Fitting an antibody Fv to a loop-rich site on a DUF192 protein

This site poses a mixed chemical problem. It is mostly loops, with acidic side chains, small polar residues and backbone groups lying near a hydrophobic patch, so a binder has to cover nonpolar surface without burying polar groups unpaired. The target is a DUF192 domain-containing protein from Mycoplasmopsis arginini, possibly just one domain of it. Every structure and binding outcome here came from a model, and none was measured.

Target sequence: MNITIGGKNIPGEYLTNPEDIQRGMMGRTSLDGCMVFKMSRGHHSFWMKNCLIPLDIVFVLNGRVTQIHRDCPPPDVHRMNPPRYTGIGDHVIEFEGGTCPDVKVGDKVGIYP

Starting Fv: VH: EVQLVESGGGLVQPGGSLRLSCAASGFTFSDYFMSWVRQAPGKGLEWVSVINMNGGAYYADSVKGRFTISRHNSKNTLYLQMNSLRAEDTAVYYCARGVVYFDVWGQGTTVTVSS VL: DIVMTQSPSFLSASVGDRVTITCRASQGIRRFRLAWYQQKPGKAPKLLIYAADKLESGVPSRFSGSGSGTEFTLTISSLQPEDFATYYCQQLTRSNRSTFGQGTKLEIK

Structure prediction before any mutation:
Amino acid sequence: MNITIGGKNIPGEYLTNPEDIQRGMMGRTSLDGCMVFKMSRGHHSFWMKNCLIPLDIVFVLNGRVTQIHRDCPPPDVHRMNPPRYTGIGDHVIEFEGGTCPDVKVGDKVGIYP
Amino acid sequence: EVQLVESGGGLVQPGGSLRLSCAASGFTFSDYFMSWVRQAPGKGLEWVSVINMNGGAYYADSVKGRFTISRHNSKNTLYLQMNSLRAEDTAVYYCARGVVYFDVWGQGTTVTVSS
Amino acid sequence: DIVMTQSPSFLSASVGDRVTITCRASQGIRRFRLAWYQQKPGKAPKLLIYAADKLESGVPSRFSGSGSGTEFTLTISSLQPEDFATYYCQQLTRSNRSTFGQGTKLEIK
């Protein structure tokens, strides 16, 4: 599968079932391209539990960017209340931290399963 | 308190075998990659091997085919089976927690390969 | 594999000095993949800096890290007697293979 975002064509993994979505990037030390999460339309809250590398987290609704969280760090074991990364969408796209193209809320995203 | 304690080092002849163990405590062992790092006398640190939470393993070229990393998650124990040992395998062997970086280290166990 | 080369290999300095140790990677690496360790004689290594510039808990603030791409530095802003040690940089490749620099031995005059 692939996406188009920021004028770039990026290959990715497409996650549609609940078990794959829950696992996400847990235990991964790299990500080539992106990881695309198919979600129900609505408000979603992501966190970095068991993630080992920083991630860019992009929320998409109807093929448009709705929220961008850049360079989200792996969990700090000393933090009692880790941050949640939220947005409204029907998809979420993750990139290795710092690799998401330079895009803004409202920009087009093409998602090709 | 987070701790790693290595054991099983000793004196062994070239071509021999040895099994190292690392007992982990104070953290959820099954949530972490675990690594072995060695240091020859008077030399720098050399990464040896890493094992992921599900048993997937990676090795330095210098030990691949001779060493086997393994883990027993319910016993909180990491292992290194060392076969076909050579003089250049002589080192202090450290158990280390992590993969991207190593935030917890054991005290090390000494392996000496000599005739 | 990515070769990590430290400079200098040996460094002699006085208490209170500012010390800089450099680590060069044979290929560009992302900052999150770079760490620094301190090892005192007869002891296990200790993590100082992770993700190139983040200070590990309990490490004195006189230690700092910087750099990107192929060049990274560890700085001790005011050298203390307890900083006599060997320092190593380390990185993780995308294929889960780790490499260390050869080390920098810091001696205090």

H: and L: mark the antibody's heavy and light chains, and residues without a prefix belong to the target. Numbering is sequential along each chain and follows no antibody scheme.

In the starting model, L:Arg30, L:Arg33 and L:Arg94 formed salt bridges with Glu96, and L:Phe32 lay against Ile53, Pro54 and Glu96. Thr29 was surrounded by H:Phe33, H:Val99, L:Arg33, L:Leu92 and L:Asn96. This design was the first running best.

The first variant combined H:Tyr32Met with L:Phe32Trp, and the predicted verdict was greatly reduced binding. H:Tyr32, in CDR-H1, had only grazed Val77, whereas L:Phe32, in CDR-L1, had covered Ile53, Pro54 and Glu96. The variant could not be placed reliably on the target. An oversized indole is a plausible cause, but the two substitutions were not separated.

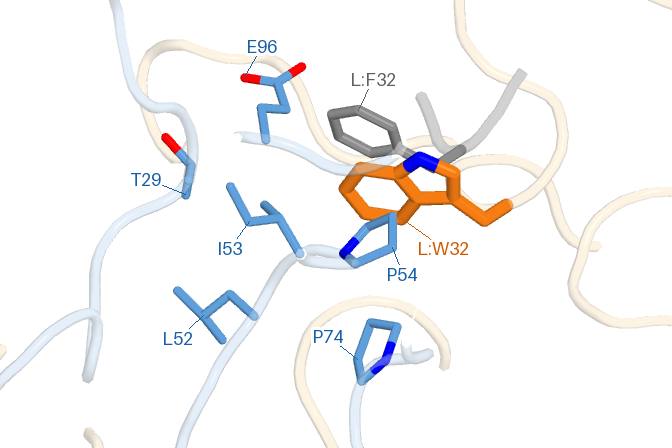
L:Phe32Trp near Ile53, Pro54 and Glu96, with the old side chain gray, the new one orange and target residues blue. These views use one predicted model apiece and draw its polar contacts as dashes; the discussion ignores those that don't recur across predictions.

Judged against the running best, L:Phe32Ile conferred sharply diminished binding in the model. No dependable binding geometry emerged. Isoleucine is hydrophobic too, so the result suggests that Ile53 and Pro54 suited the shape and reach of a flat phenyl ring.

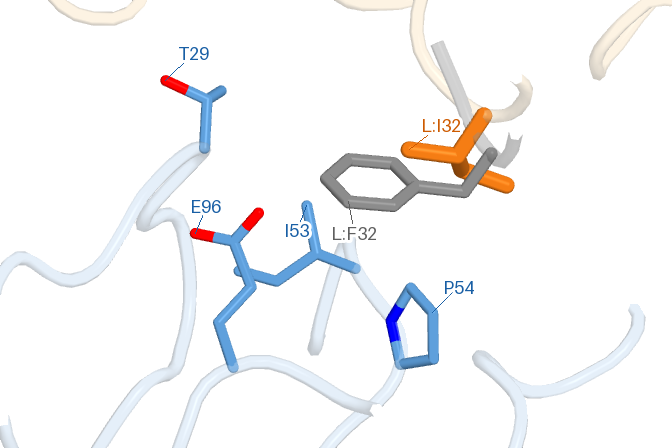
L:Phe32Ile beside Thr29, Ile53, Pro54 and Glu96.

Applied to this binder, L:Ser57His was predicted to be beneficial. Both the old and new CDR-L2 side chains rested against His78, but an imidazole offers more surface than serine, which may explain the gain. This variant became the running best.

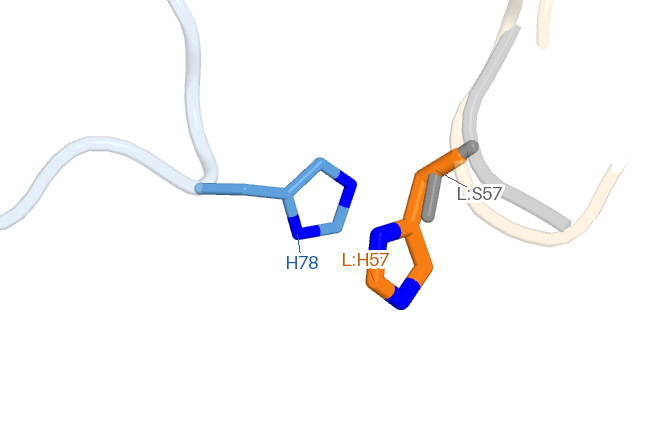
L:Ser57His beside His78.

The L:Arg30His change badly hurt predicted binding. This CDR-L1 arginine had paired with Glu96 and hydrogen-bonded to the backbone of Gly97, and the variant had no trustworthy pose. Histidine is shorter and mostly uncharged at neutral pH, so it probably could not do either job.

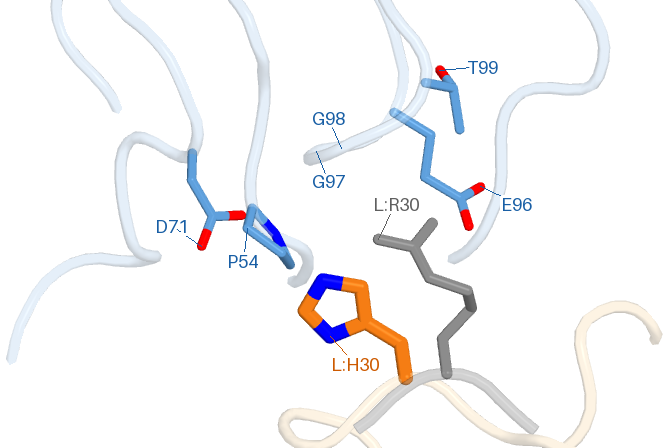
L:Arg30His near Glu96, Gly97, Gly98 and Thr99.

The computed verdict on H:Tyr32Asp plus L:Leu92Phe was much weaker binding. The tyrosine had been marginal at Val77, while the CDR-L3 leucine had sat against Thr29. With the complex unresolved, this variant alone could not distinguish the effect of a new negative charge from that of a bulkier ring.

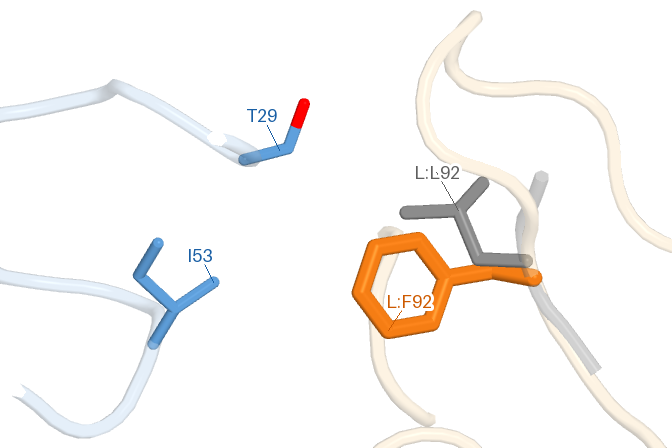
L:Leu92Phe near Thr29 and Ile53.

Against the running best, L:Phe32Gly gave far poorer predicted binding. Glycine removed the whole side chain that had covered Ile53, Pro54 and Glu96, and the model found no convincing arrangement. Together with the isoleucine result, this pointed to the phenyl ring as an anchor.

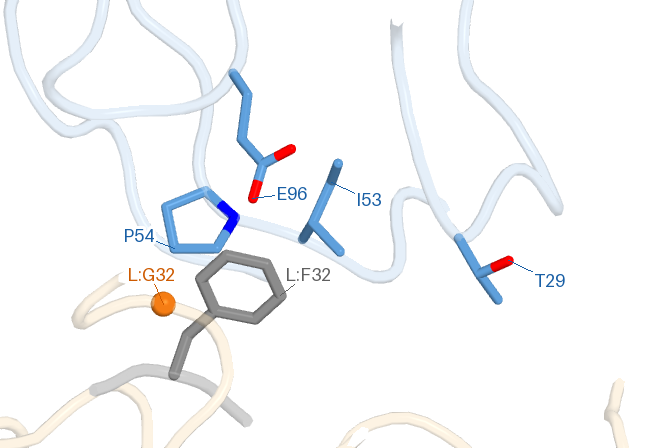
L:Phe32Gly beside Ile53, Pro54 and Glu96.

Applied alone, L:Leu92Phe was predicted to be severely detrimental. The pose again became uncertain, so this substitution was enough to cause a large loss without H:Tyr32Asp. The space where leucine met Thr29 may have been a poor fit for a rigid ring.

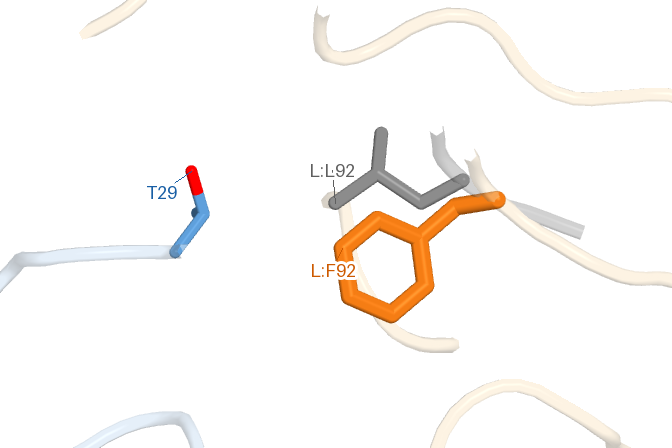
L:Leu92Phe beside Thr29.

The paired H:Tyr32Phe and L:Arg33Met changes hurt modelled binding. The phenylalanine made no lasting target contact in place of the tyrosine's faint one. In CDR-L1, the arginine's hydrogen bond to the Thr29 backbone was lost, and methionine merely brushed Thr29 and Ile53. L:Arg30 took up a bond to that backbone but gave up its own to Gly97. Losing a donor seems the likelier cause, though it was not isolated.

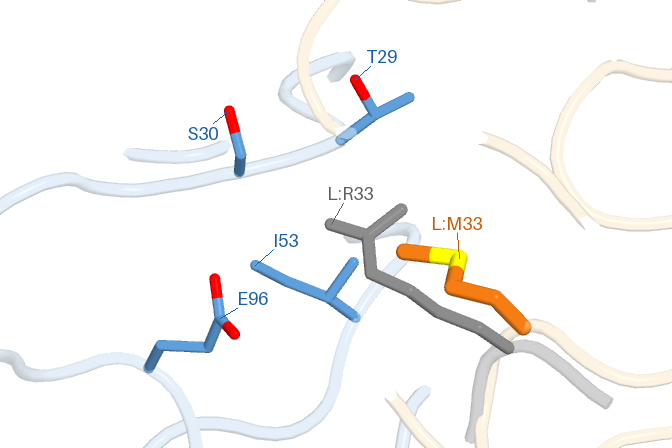
L:Arg33Met near Thr29, Ser30, Ile53 and Glu96.

The verdict on L:Leu92Tyr was a steep fall in predicted binding. Like phenylalanine, tyrosine left no credible pose in which to check the packing on Thr29. An added hydroxyl did not rescue the ring, consistent with limited room there.

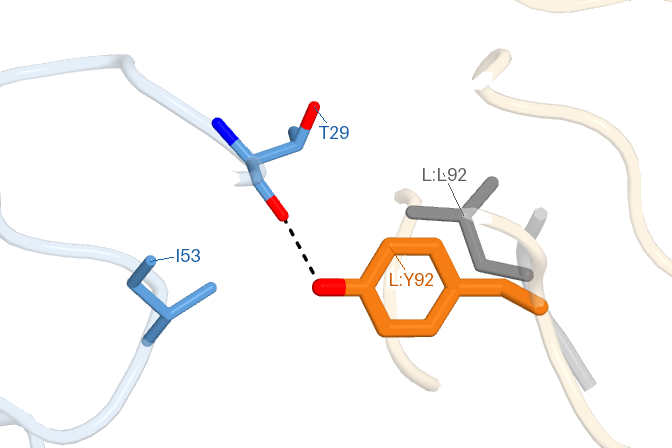
L:Leu92Tyr near Thr29 and Ile53.

Compared with the running best, L:Arg94His conferred much lower computed affinity. This CDR-L3 arginine had formed salt bridges with Asp32 and Glu96, hydrogen-bonded to the Leu31 backbone and packed against Ser30. Histidine kept only the Ser30 packing, along with a backbone hydrogen bond to that residue. That apparently could not replace a long cation reaching both carboxylates.

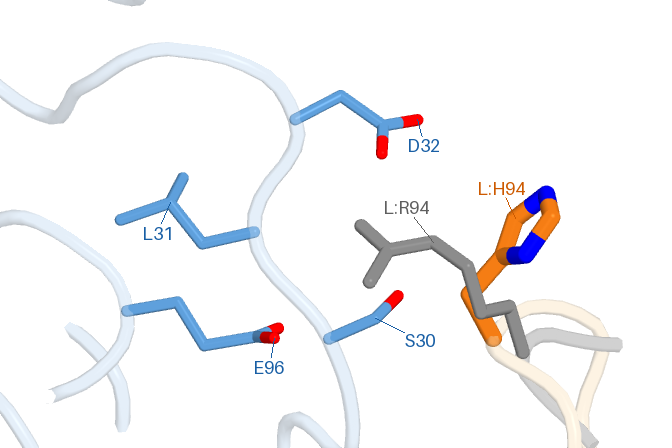
L:Arg94His among Ser30, Leu31, Asp32 and Glu96.

Together, H:Asp31Leu and L:His57Thr were predicted to be detrimental. The CDR-H1 aspartate had only skimmed Asn50 and the histidine had leaned on His78, while neither replacement held a target contact. The loss fitted the idea that His78 favors a larger partner, but the leucine may also have contributed.

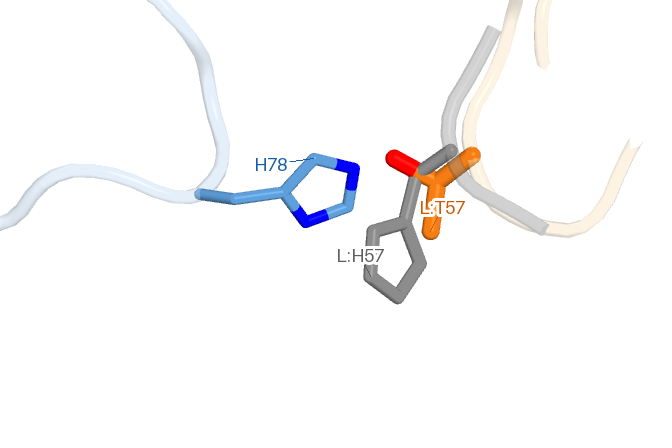
L:His57Thr beside His78.

The H:Asp31Ser change was roughly neutral for predicted binding. The faint contact with Asn50 disappeared, which suggests that neither it nor the negative charge mattered much. The running best kept its aspartate.

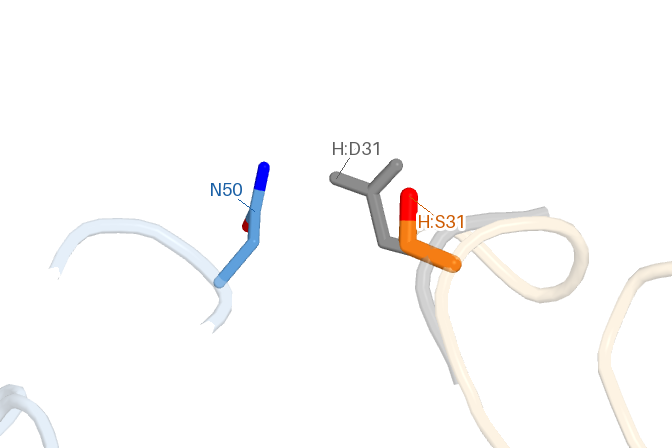
H:Asp31Ser near Asn50.

The modelled verdict on L:Arg33His with L:Leu92Asn was heavily reduced binding. Both original residues had engaged Thr29, the arginine through a backbone hydrogen bond and the leucine by packing. No reliable complex was obtained, and either the shortened donor or the loss of nonpolar surface could have been responsible.

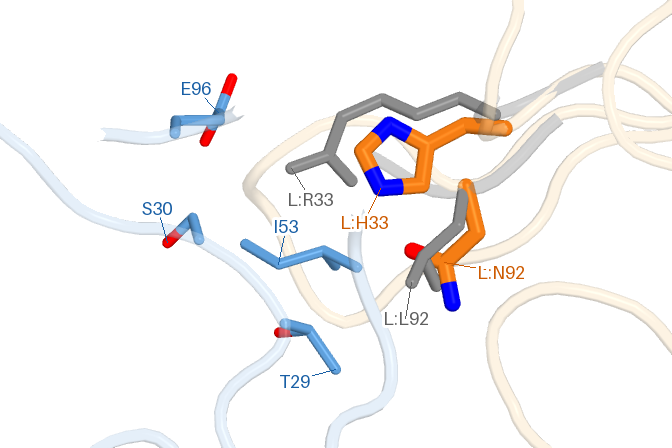
L:Arg33His and L:Leu92Asn, laid onto the earlier design's pose, near Thr29, Ser30, Ile53 and Glu96.

Judged against the running best, H:Asp31Trp conferred diminished predicted binding. Tryptophan lost the slight touch on Asn50 and found no other partner. Serine had lost it without penalty, so the contacts did not explain this result; a bulky hydrophobe may simply have suited the loop poorly.

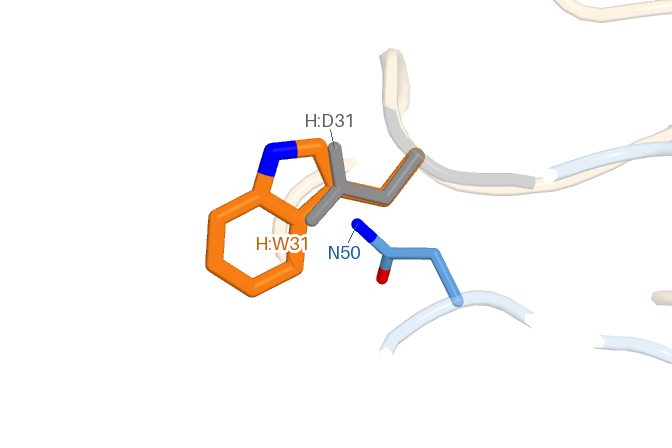
H:Asp31Trp near Asn50.

Applied to this binder, H:Phe33Trp was predicted to be beneficial. In the running best, this CDR-H1 phenylalanine had packed against Gly27 and Leu52. Tryptophan packed against Thr29 and Leu52 and hydrogen-bonded to the Gly27 backbone, presumably through its indole NH. That apparently outweighed the loss of packing between L:Arg94 and Ser30 and between L:Asn96 and Thr29. The variant became the running best, carrying L:Ser57His with it.

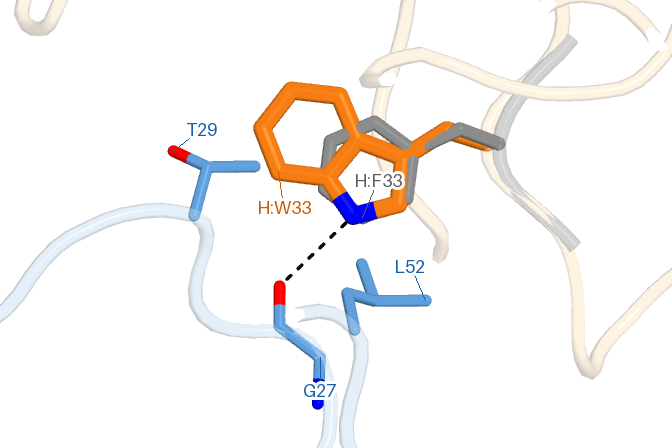
H:Phe33Trp beside Gly27, Thr29 and Leu52.

The combined H:Val100Leu and H:Tyr101Lys changes helped predicted binding. In CDR-H3, valine had hardly reached Thr29 and Leu52, whereas the longer leucine settled against Leu52. Neither tyrosine nor lysine contacted the target consistently. Better hydrophobic packing is the visible explanation, but an indirect effect of the lysine cannot be excluded. Both substitutions were kept.

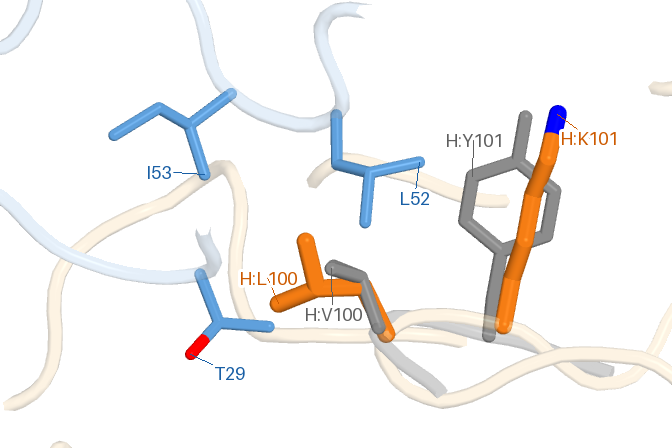
H:Val100Leu and H:Tyr101Lys with Thr29, Leu52 and Ile53.

That last variant was the best overall, carrying L:Ser57His, H:Phe33Trp, H:Val100Leu and H:Tyr101Lys. Its interface was modelled with confidence, and its predicted binding was far better than that of the starting design.

Final Fv: VH: EVQLVESGGGLVQPGGSLRLSCAASGFTFSDYWMSWVRQAPGKGLEWVSVINMNGGAYYADSVKGRFTISRHNSKNTLYLQMNSLRAEDTAVYYCARGVLKFDVWGQGTTVTVSS VL: DIVMTQSPSFLSASVGDRVTITCRASQGIRRFRLAWYQQKPGKAPKLLIYAADKLEHGVPSRFSGSGSGTEFTLTISSLQPEDFATYYCQQLTRSNRSTFGQGTKLEIK

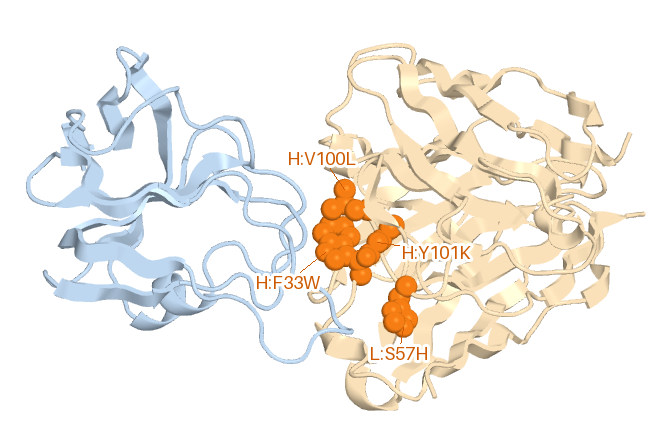
The final complex, with the target pale blue, the binder pale orange and side chains that differ from the start as orange spheres.

For this target, the predictions favor long cationic side chains at L:30 and L:94, where arginines pair with Glu96 and, from L:94, with Asp32, while also bonding to backbone. They favor phenylalanine at L:32 over Ile53 and Pro54. Around Thr29 they favor leucine at L:92 and, on less direct evidence, arginine at L:33; H:Val99 and L:Asn96 also contact it but were never varied. An aromatic donor at H:33 suits the Gly27 backbone, histidine at L:57 suits His78, and leucine at H:100 probably suits Leu52. The predictions argue against histidine in place of the interface arginines, smaller side chains at L:32, aromatic rings at L:92, and tryptophan at H:31, where the added bulk found nothing to touch.